# Fitting a nanobody to an arachnid DUF7041 protein

The starting design is a 116-residue nanobody with no reliably predicted position on its target, a DUF7041 domain-containing protein from Arachnida (the sequence may cover just one domain). Every structure and binding outcome here is a computational prediction, and none comes from an experiment.

Target: MTGEEKVVPITTNPSINDDSCPAVARVSFKAPLFWRQNPTLYFAQIESQFAIAGITKDETKYHHVVAAIETDVIAQVSDIILNPPEELKYEALKERLIEQFADSETHRLKLLLQEL

Starting nanobody: EVQLQASGGGLVQAGGSLRLSCAASRSLALFKSTGWYRQAPGKQRELVASISSNRTIKYPDSVKGRFAISRDNAENTVYLQMNSLKPEDTAVYYCNTESYGGRQFWGQGTQVTVSS

In silico complex, binder last:
Amino acid sequence: MTGEEKVVPITTNPSINDDSCPAVARVSFKAPLFWRQNPTLYFAQIESQFAIAGITKDETKYHHVVAAIETDVIAQVSDIILNPPEELKYEALKERLIEQFADSETHRLKLLLQEL
Amino acid sequence: EVQLQASGGGLVQAGGSLRLSCAASRSLALFKSTGWYRQAPGKQRELVASISSNRTIKYPDSVKGRFAISRDNAENTVYLQMNSLKPEDTAVYYCNTESYGGRQFWGQGTQVTVSS
Repeated sequence: MTGEEKVVPITTNPSINDDSCPAVARVSFKAPLFWRQNPTLYFAQIESQFAIAGITKDETKYHHVVAAIETDVIAQVSDIILNPPEELKYEALKERLIEQFADSETHRLKLLLQEL
Repeated sequence: EVQLQASGGGLVQAGGSLRLSCAASRSLALFKSTGWYRQAPGKQRELVASISSNRTIKYPDSVKGRFAISRDNAENTVYLQMNSLKPEDTAVYYCNTESYGGRQFWGQGTQVTVSS
């Protein structure tokens, strides 16, 4: 006996002879929390992170974004969450969030100007 | 930024049939719903048929059983089959999409005239 008490099967993780093993399995990806202040910029950023992480499937992107949305935001998009489209779920959610919150910064500036 | 091209209108005698087509510049899977509206002179625009992203179909009672909506995602086209046409079906017919963000996009109308 070589003195190794137990070999964990998970030591065969994809870092060994990177053939067909997905490189993204080495690093757990967690999308940043959605920030409603500038949703267009949020999606530009997260799409870069998807590219780096090798995340390409629409449905996978969708689930990452859903997990990154706080409950008050989820309530505003509950129709998509409860009745998702058959395909292009990420693109539908992205469009909804951009349209829903795209004018938040402009609207907030207008409110501030009215208070002065 | 969604272009909709409606076609297939024309003059038809009562009891006849027409098939309208609406080609979209973007995938129809991106939209919450797609459908047909009509507007007769001096009347408000009214829903004729809609199909949602999960294929739920709606018709008003005035056309139920006579009209059929269908969607071809491969061709980005929605169709309206109109059977048993009546003079009161005379109107300009518009195709429409509604985004998940709540924006609506309208095609150019196509005239349908049903003579007695």

Each step makes one substitution in the parent, the best nanobody so far. Residues are numbered sequentially along each chain, without an antibody numbering scheme.

## Large side chains in CDR3

Problem 1: What does leucine in place of Tyr100 do in CDR3, the third binding loop? The tyrosine has no dependable contacts to go by.

Solution: It ranks worse. The complex remains uncertain, so contacts cannot explain the drop.

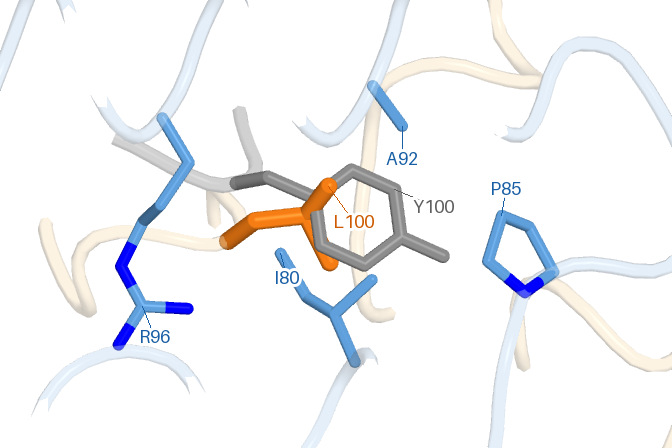
Leucine (orange) in place of Tyr100 (gray), with target residues Ile80, Pro85, Ala92 and Arg96 in blue. In every panel, a dashed line is a polar contact in that particular model; the text follows the consensus of the predictions, so the two can differ.

Problem 2: The partners of Arg103 are also unknown. Does lysine in its place matter?

Solution: The ranking hardly moves. The positive charge is preserved, and the nanobody still has no settled position.

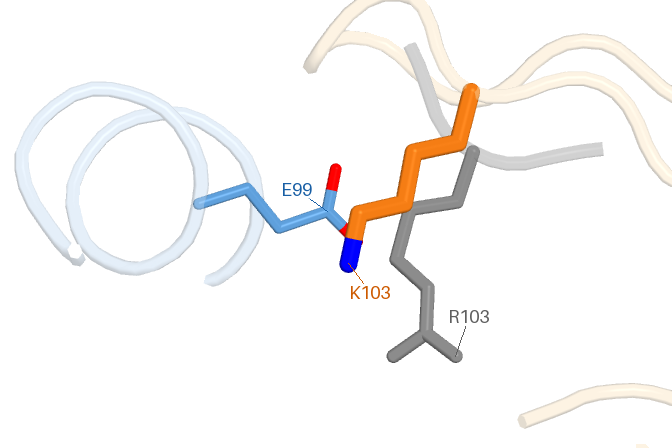
Lysine in place of Arg103, with target Glu99.

## CDR1 and CDR2

Problem 3: How does lysine fare in place of Leu30, a hydrophobic CDR1 residue with no established contacts?

Solution: It ranks better, and Lys30 is carried forward. The nanobody can now be placed, with the lysine just brushing target Leu88, Glu91 and Glu95. Attraction to those glutamates may help orient it, even without a close salt bridge.

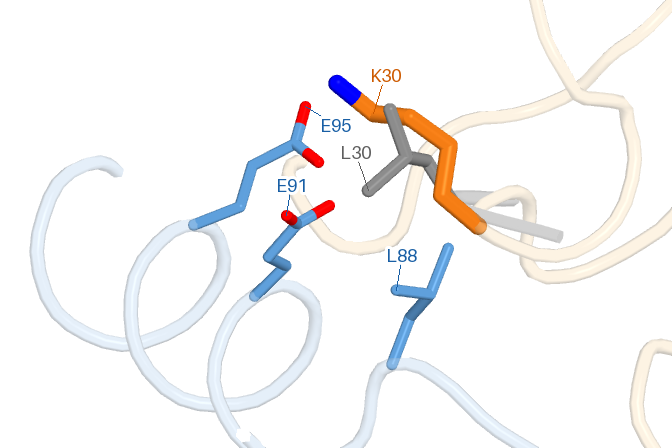
Lysine in place of Leu30, with target Leu88, Glu91 and Glu95.

Problem 4: Lys32 in CDR1 sits near another positive charge, target Arg96. What happens with proline in its place?

Solution: The variant scores far below the parent, and its placement becomes unreliable. Proline removes the repulsion, but it also restricts the backbone and may distort the loop.

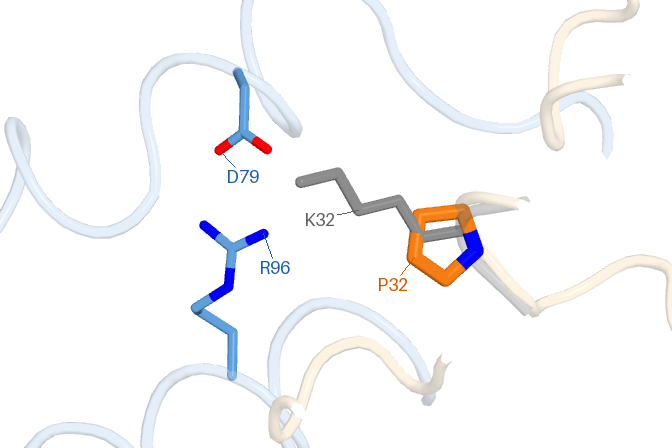
Proline in place of Lys32, overlaid on the parent's pose, with target Asp79 and Arg96.

Problem 5: Ser53 in CDR2 rests against target Pro85. How does tryptophan do in its place?

Solution: It ranks far worse, and no trustworthy arrangement of the complex emerges. There is probably too little room beside this target loop for so large a side chain.

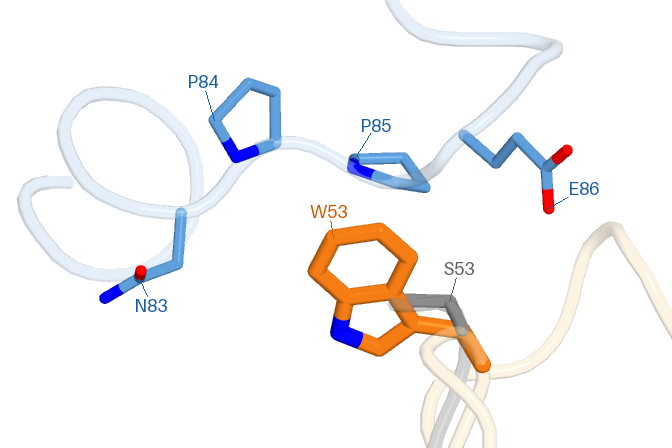
Tryptophan in place of Ser53, with target Asn83, Pro84, Pro85 and Glu86.

Problem 6: What comes of serine in place of Ala29, a CDR1 residue lying against target Glu87?

Solution: It scores about level with the parent, so alanine stays. The serine hydrogen-bonds to Glu87, but that may only repay the cost of taking both groups away from water.

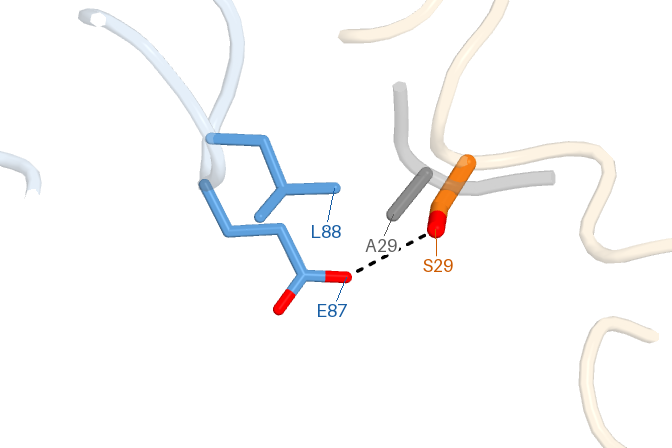
Serine in place of Ala29, with target Glu87 and Leu88.

Problem 7: Asn54 in CDR2 grazes target Asn83, Pro84 and Glu86. What does the longer glutamine do in its place?

Solution: The calculation disfavors it. Glutamine leans on target Asn83 and hydrogen-bonds to the backbone of Asn83 and Pro84, but nanobody Ser99 loses its hydrogen bond to target Glu95. The extra length may shift the nanobody, trading one contact for another.

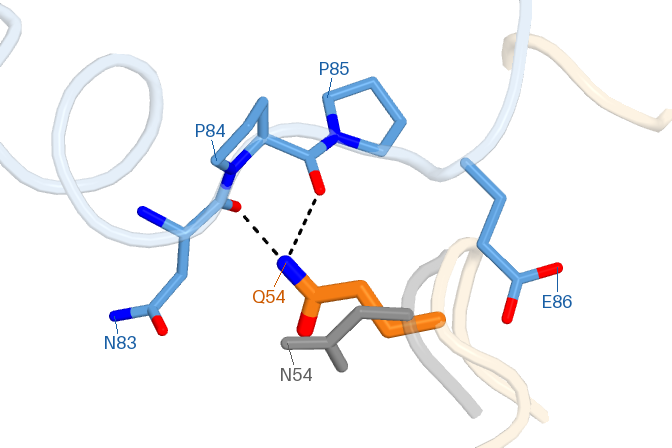
Glutamine in place of Asn54, with target Asn83, Pro84, Pro85 and Glu86.

## Small residues facing the target's helices and loop

Problem 8: Ser99 in CDR3 hydrogen-bonds to Glu95 on a target helix. What follows from lysine in its place?

Solution: This ranks far better and becomes the parent. Lys99 forms salt bridges with target Glu95 and Glu99, which lie about a helical turn apart. Nanobody Lys30 also gains a salt bridge to Glu95 and settles against target Glu91 and Ala92.

Meanwhile, nanobody Lys32 is no longer close to target Arg96, and nanobody Tyr100 gives up its contact with Ala92 and its backbone hydrogen bond to Arg96. Matching long, positive side chains to this acidic patch probably outweighs those losses.

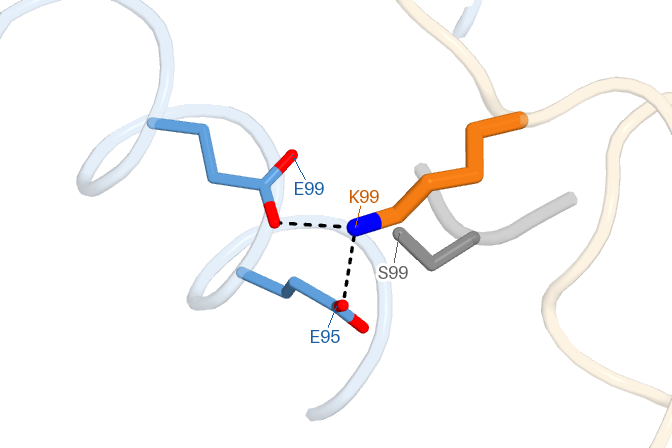
Lysine in place of Ser99, with target Glu95 and Glu99.

Problem 9: What about glycine in place of Ser53, which removes the side chain from a residue touching target Pro85?

Solution: It scores above the parent and is kept, along with Lys30 and Lys99. The backbone of Gly53 hydrogen-bonds to that of target Glu86. Glycine's small size and flexibility likely let the main chains meet, which fits tryptophan's poor showing here.

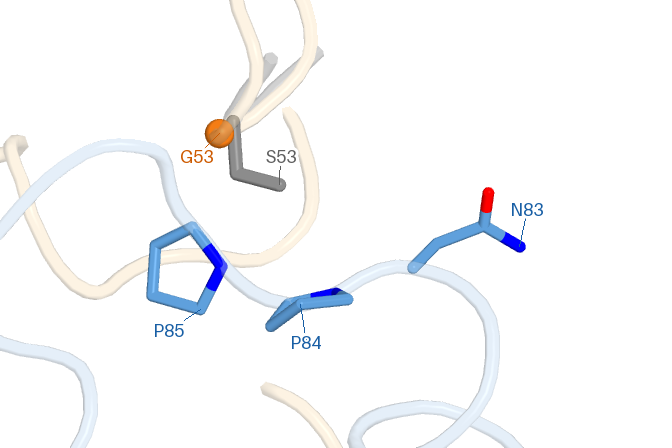
Glycine in place of Ser53, with target Asn83, Pro84 and Pro85.

Problem 10: Gly101 in CDR3 hydrogen-bonds through its backbone to target Asp79. How does lysine fare in its place?

Solution: It is strongly disfavored. The Asp79 bond survives, and the lysine lies along target Arg96 and hydrogen-bonds to the backbone of target Glu99. However, nanobody Tyr100 loses contact with Arg96. The lysine may be displacing the tyrosine while bringing like charges together.

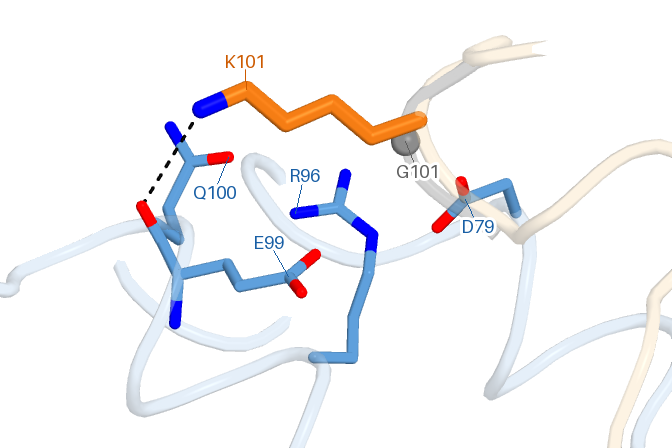
Lysine in place of Gly101, with target Asp79, Arg96, Glu99 and Gln100.

Problem 11: Ala29 still sits against target Glu87. What does histidine do in its place?

Solution: The variant ranks worse. Histidine touches target Glu87 and Leu88, but nanobody Lys30 leaves target Ala92, and Asn73 in the nanobody framework loses its hydrogen bond to Glu87. Since serine is tolerated here, the ring's bulk is the likely trouble.

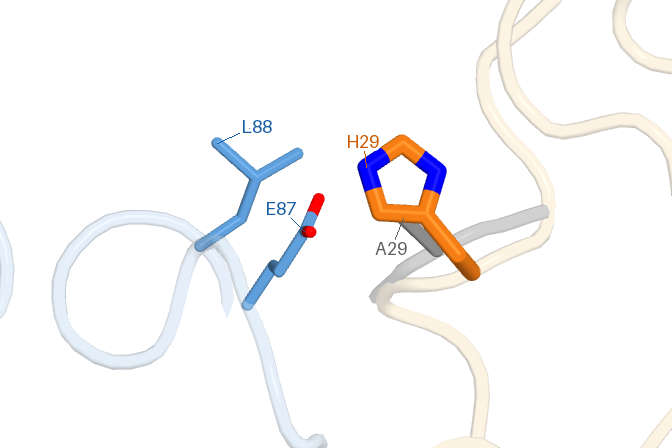
Histidine in place of Ala29, with target Glu87 and Leu88.

## Charges in CDR3 and CDR2

Problem 12: Tyr100 now nestles among target Asp79, Ile80, Pro85 and Arg96, and hydrogen-bonds to the backbone of target Asn83. What happens with arginine in its place?

Solution: It scores far below the parent, and the complex loses its well-defined arrangement. A positive charge probably sits poorly in a partly hydrophobic site bordered by Arg96.

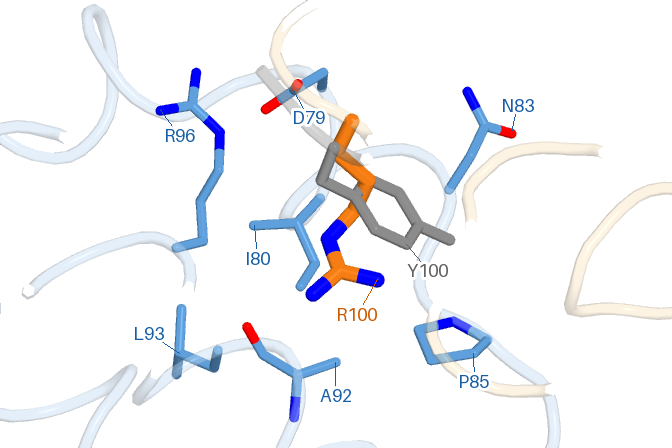
Arginine in place of Tyr100, overlaid on the parent's pose, with target residues including Asp79, Ile80, Pro85 and Arg96.

Problem 13: How does tryptophan do in place of Arg103, which makes only glancing contact with target Glu99?

Solution: It ranks worse, and the tryptophan finds no lasting partner on the target. Given the neutral result for lysine in the starting design, a positive charge here may help from a distance.

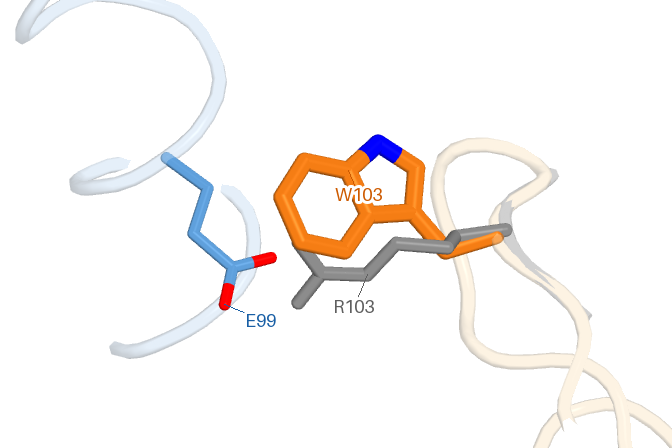
Tryptophan in place of Arg103, with target Glu99.

Problem 14: Glu98 in CDR3 has no consistent contact with the target. Does uncharged glutamine in its place make a difference?

Solution: The ranking is essentially unchanged, and the parent stays. Glutamine does not engage the target either, suggesting that charge matters little at this position.

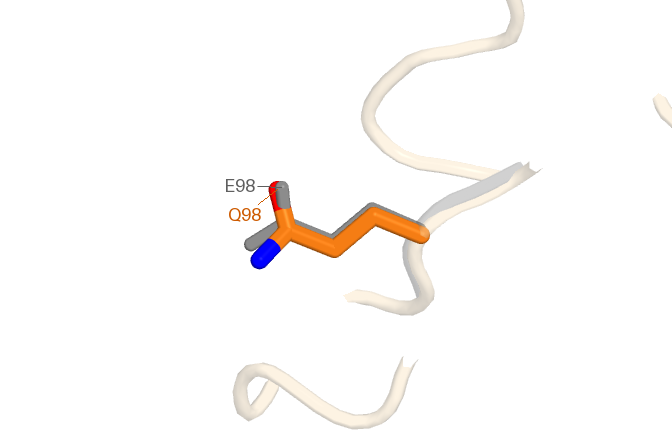
Glutamine in place of Glu98, with no target residue near enough to show.

Problem 15: What is the effect of leucine in place of Lys99, the salt-bridge partner of target Glu95 and Glu99?

Solution: The calculation disfavors it. Leucine touches Glu95 but cannot pair with its charge. Nanobody Lys30 loses its Glu95 salt bridge and Ala92 contact, and nanobody Asn73 loses its bond to Glu87.

In exchange, nanobody Tyr100 regains target Ala92, and nanobody Lys32 forms a salt bridge with target Asp79, though it again approaches Arg96. These gains apparently cannot replace the charge pairing along the helix.

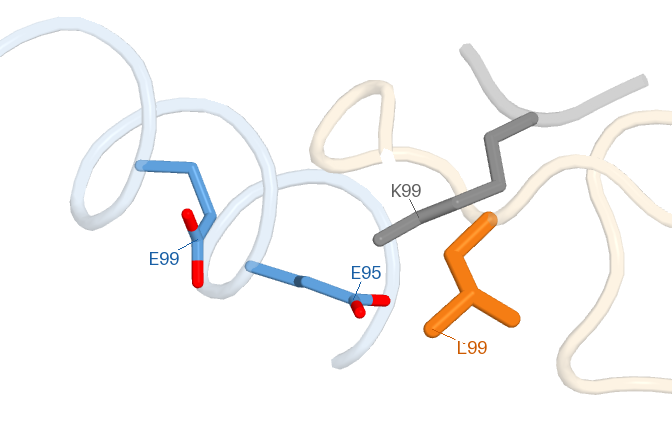
Leucine in place of Lys99, with target Glu95 and Glu99.

Problem 16: Asn54 skims the target loop from Asn83 to Glu86. How does the similarly sized aspartate fare in its place?

Solution: It scores below the parent. The same light contacts remain and nanobody Lys99 adds close contact with target Glu95, so contacts alone do not explain the result. Repulsion from target Glu86 is one possibility.

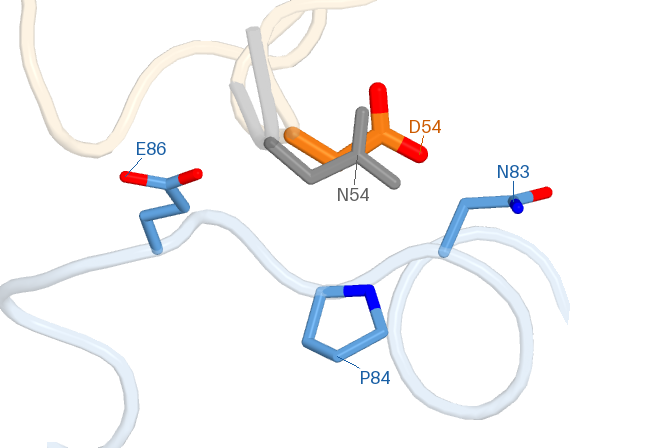
Aspartate in place of Asn54, with target Asn83, Pro84 and Glu86.

## The site around Tyr100

Problem 17: What does tryptophan do in place of Tyr100, which touches target Asp79, Ile80, Pro85 and Arg96 and bonds to the Asn83 backbone?

Solution: It ranks far worse. Tryptophan fits against the same neighbors, and nanobody Lys30 adds close contact with target Glu95, but the Asn83 hydrogen bond is gone. Aromatic character alone seems insufficient without tyrosine's shape and hydroxyl group.

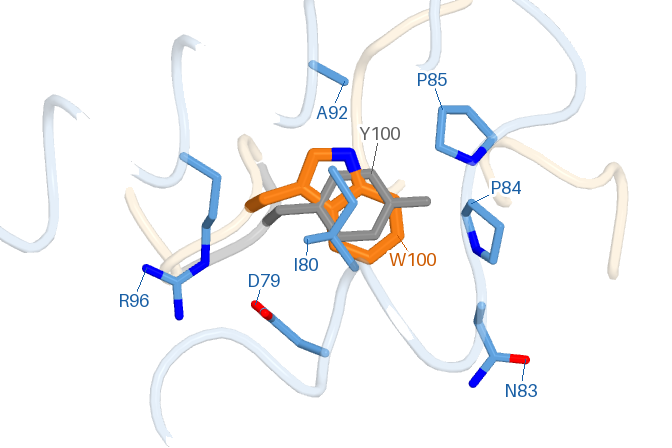
Tryptophan in place of Tyr100, with target residues including Asp79, Ile80, Asn83, Pro85 and Arg96.

Problem 18: In those same surroundings, how does flexible methionine do in place of Tyr100?

Solution: The calculation strongly disfavors it. Methionine reaches target Asp79, Ile80 and Arg96 but loses the Pro85 contact and the Asn83 bond. Like leucine, arginine and tryptophan, it lacks the hydroxyl-tipped ring that this site appears to prefer.

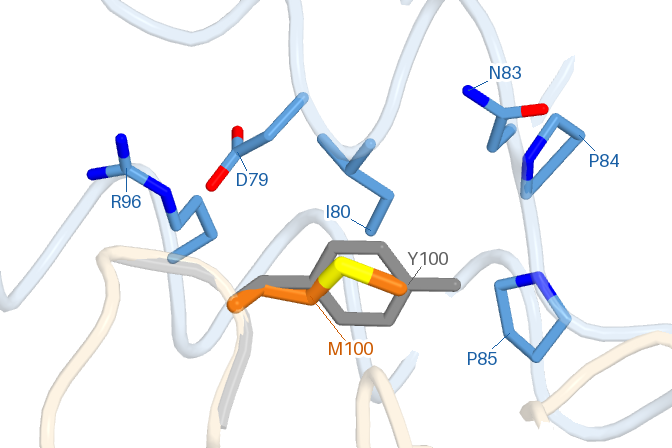
Methionine in place of Tyr100, with target Asp79, Ile80, Asn83, Pro84, Pro85 and Arg96.

## What this target wants from a binder

The best design overall comes from step 9, with lysine in place of Leu30, glycine in place of Ser53 and lysine in place of Ser99. It ranks far better than the start, although its interface is predicted with only moderate confidence.

Final nanobody: EVQLQASGGGLVQAGGSLRLSCAASRSLAKFKSTGWYRQAPGKQRELVASISGNRTIKYPDSVKGRFAISRDNAENTVYLQMNSLKPEDTAVYYCNTEKYGGRQFWGQGTQVTVSS

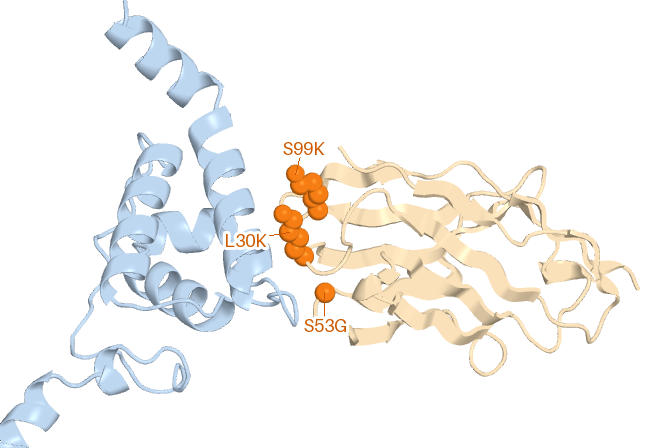
The whole final complex, with the target in pale blue, the nanobody in pale orange and side chains that differ from the start as orange spheres.

The predictions favor positive charge aimed at the target's acidic helix. Nanobody Lys99 pairs with Glu95 and Glu99, while nanobody Lys30 pairs with Glu95 and rests on Leu88 and Ala92. At position 100, tyrosine is preferred over every alternative tried, fitting among target Asp79, Ile80, Pro85 and Arg96 while bonding to the Asn83 backbone.

Small residues are favored where the chains come close: Gly53 at target Glu86, Gly101 at target Asp79, and alanine or serine at position 29 beside target Glu87. The modelled interface also includes a salt bridge from nanobody Arg55 to Glu86 and a hydrogen bond from nanobody Asn73 to Glu87, though no step tests either position.

The calculations argue against bulk at nanobody positions 29, 53 and 101, proline at 32, glutamine or aspartate at 54, leucine at 99 and tryptophan at 103. Across these steps, a new contact is favored only when it leaves the helix pairing, the tyrosine and the loop contacts working together.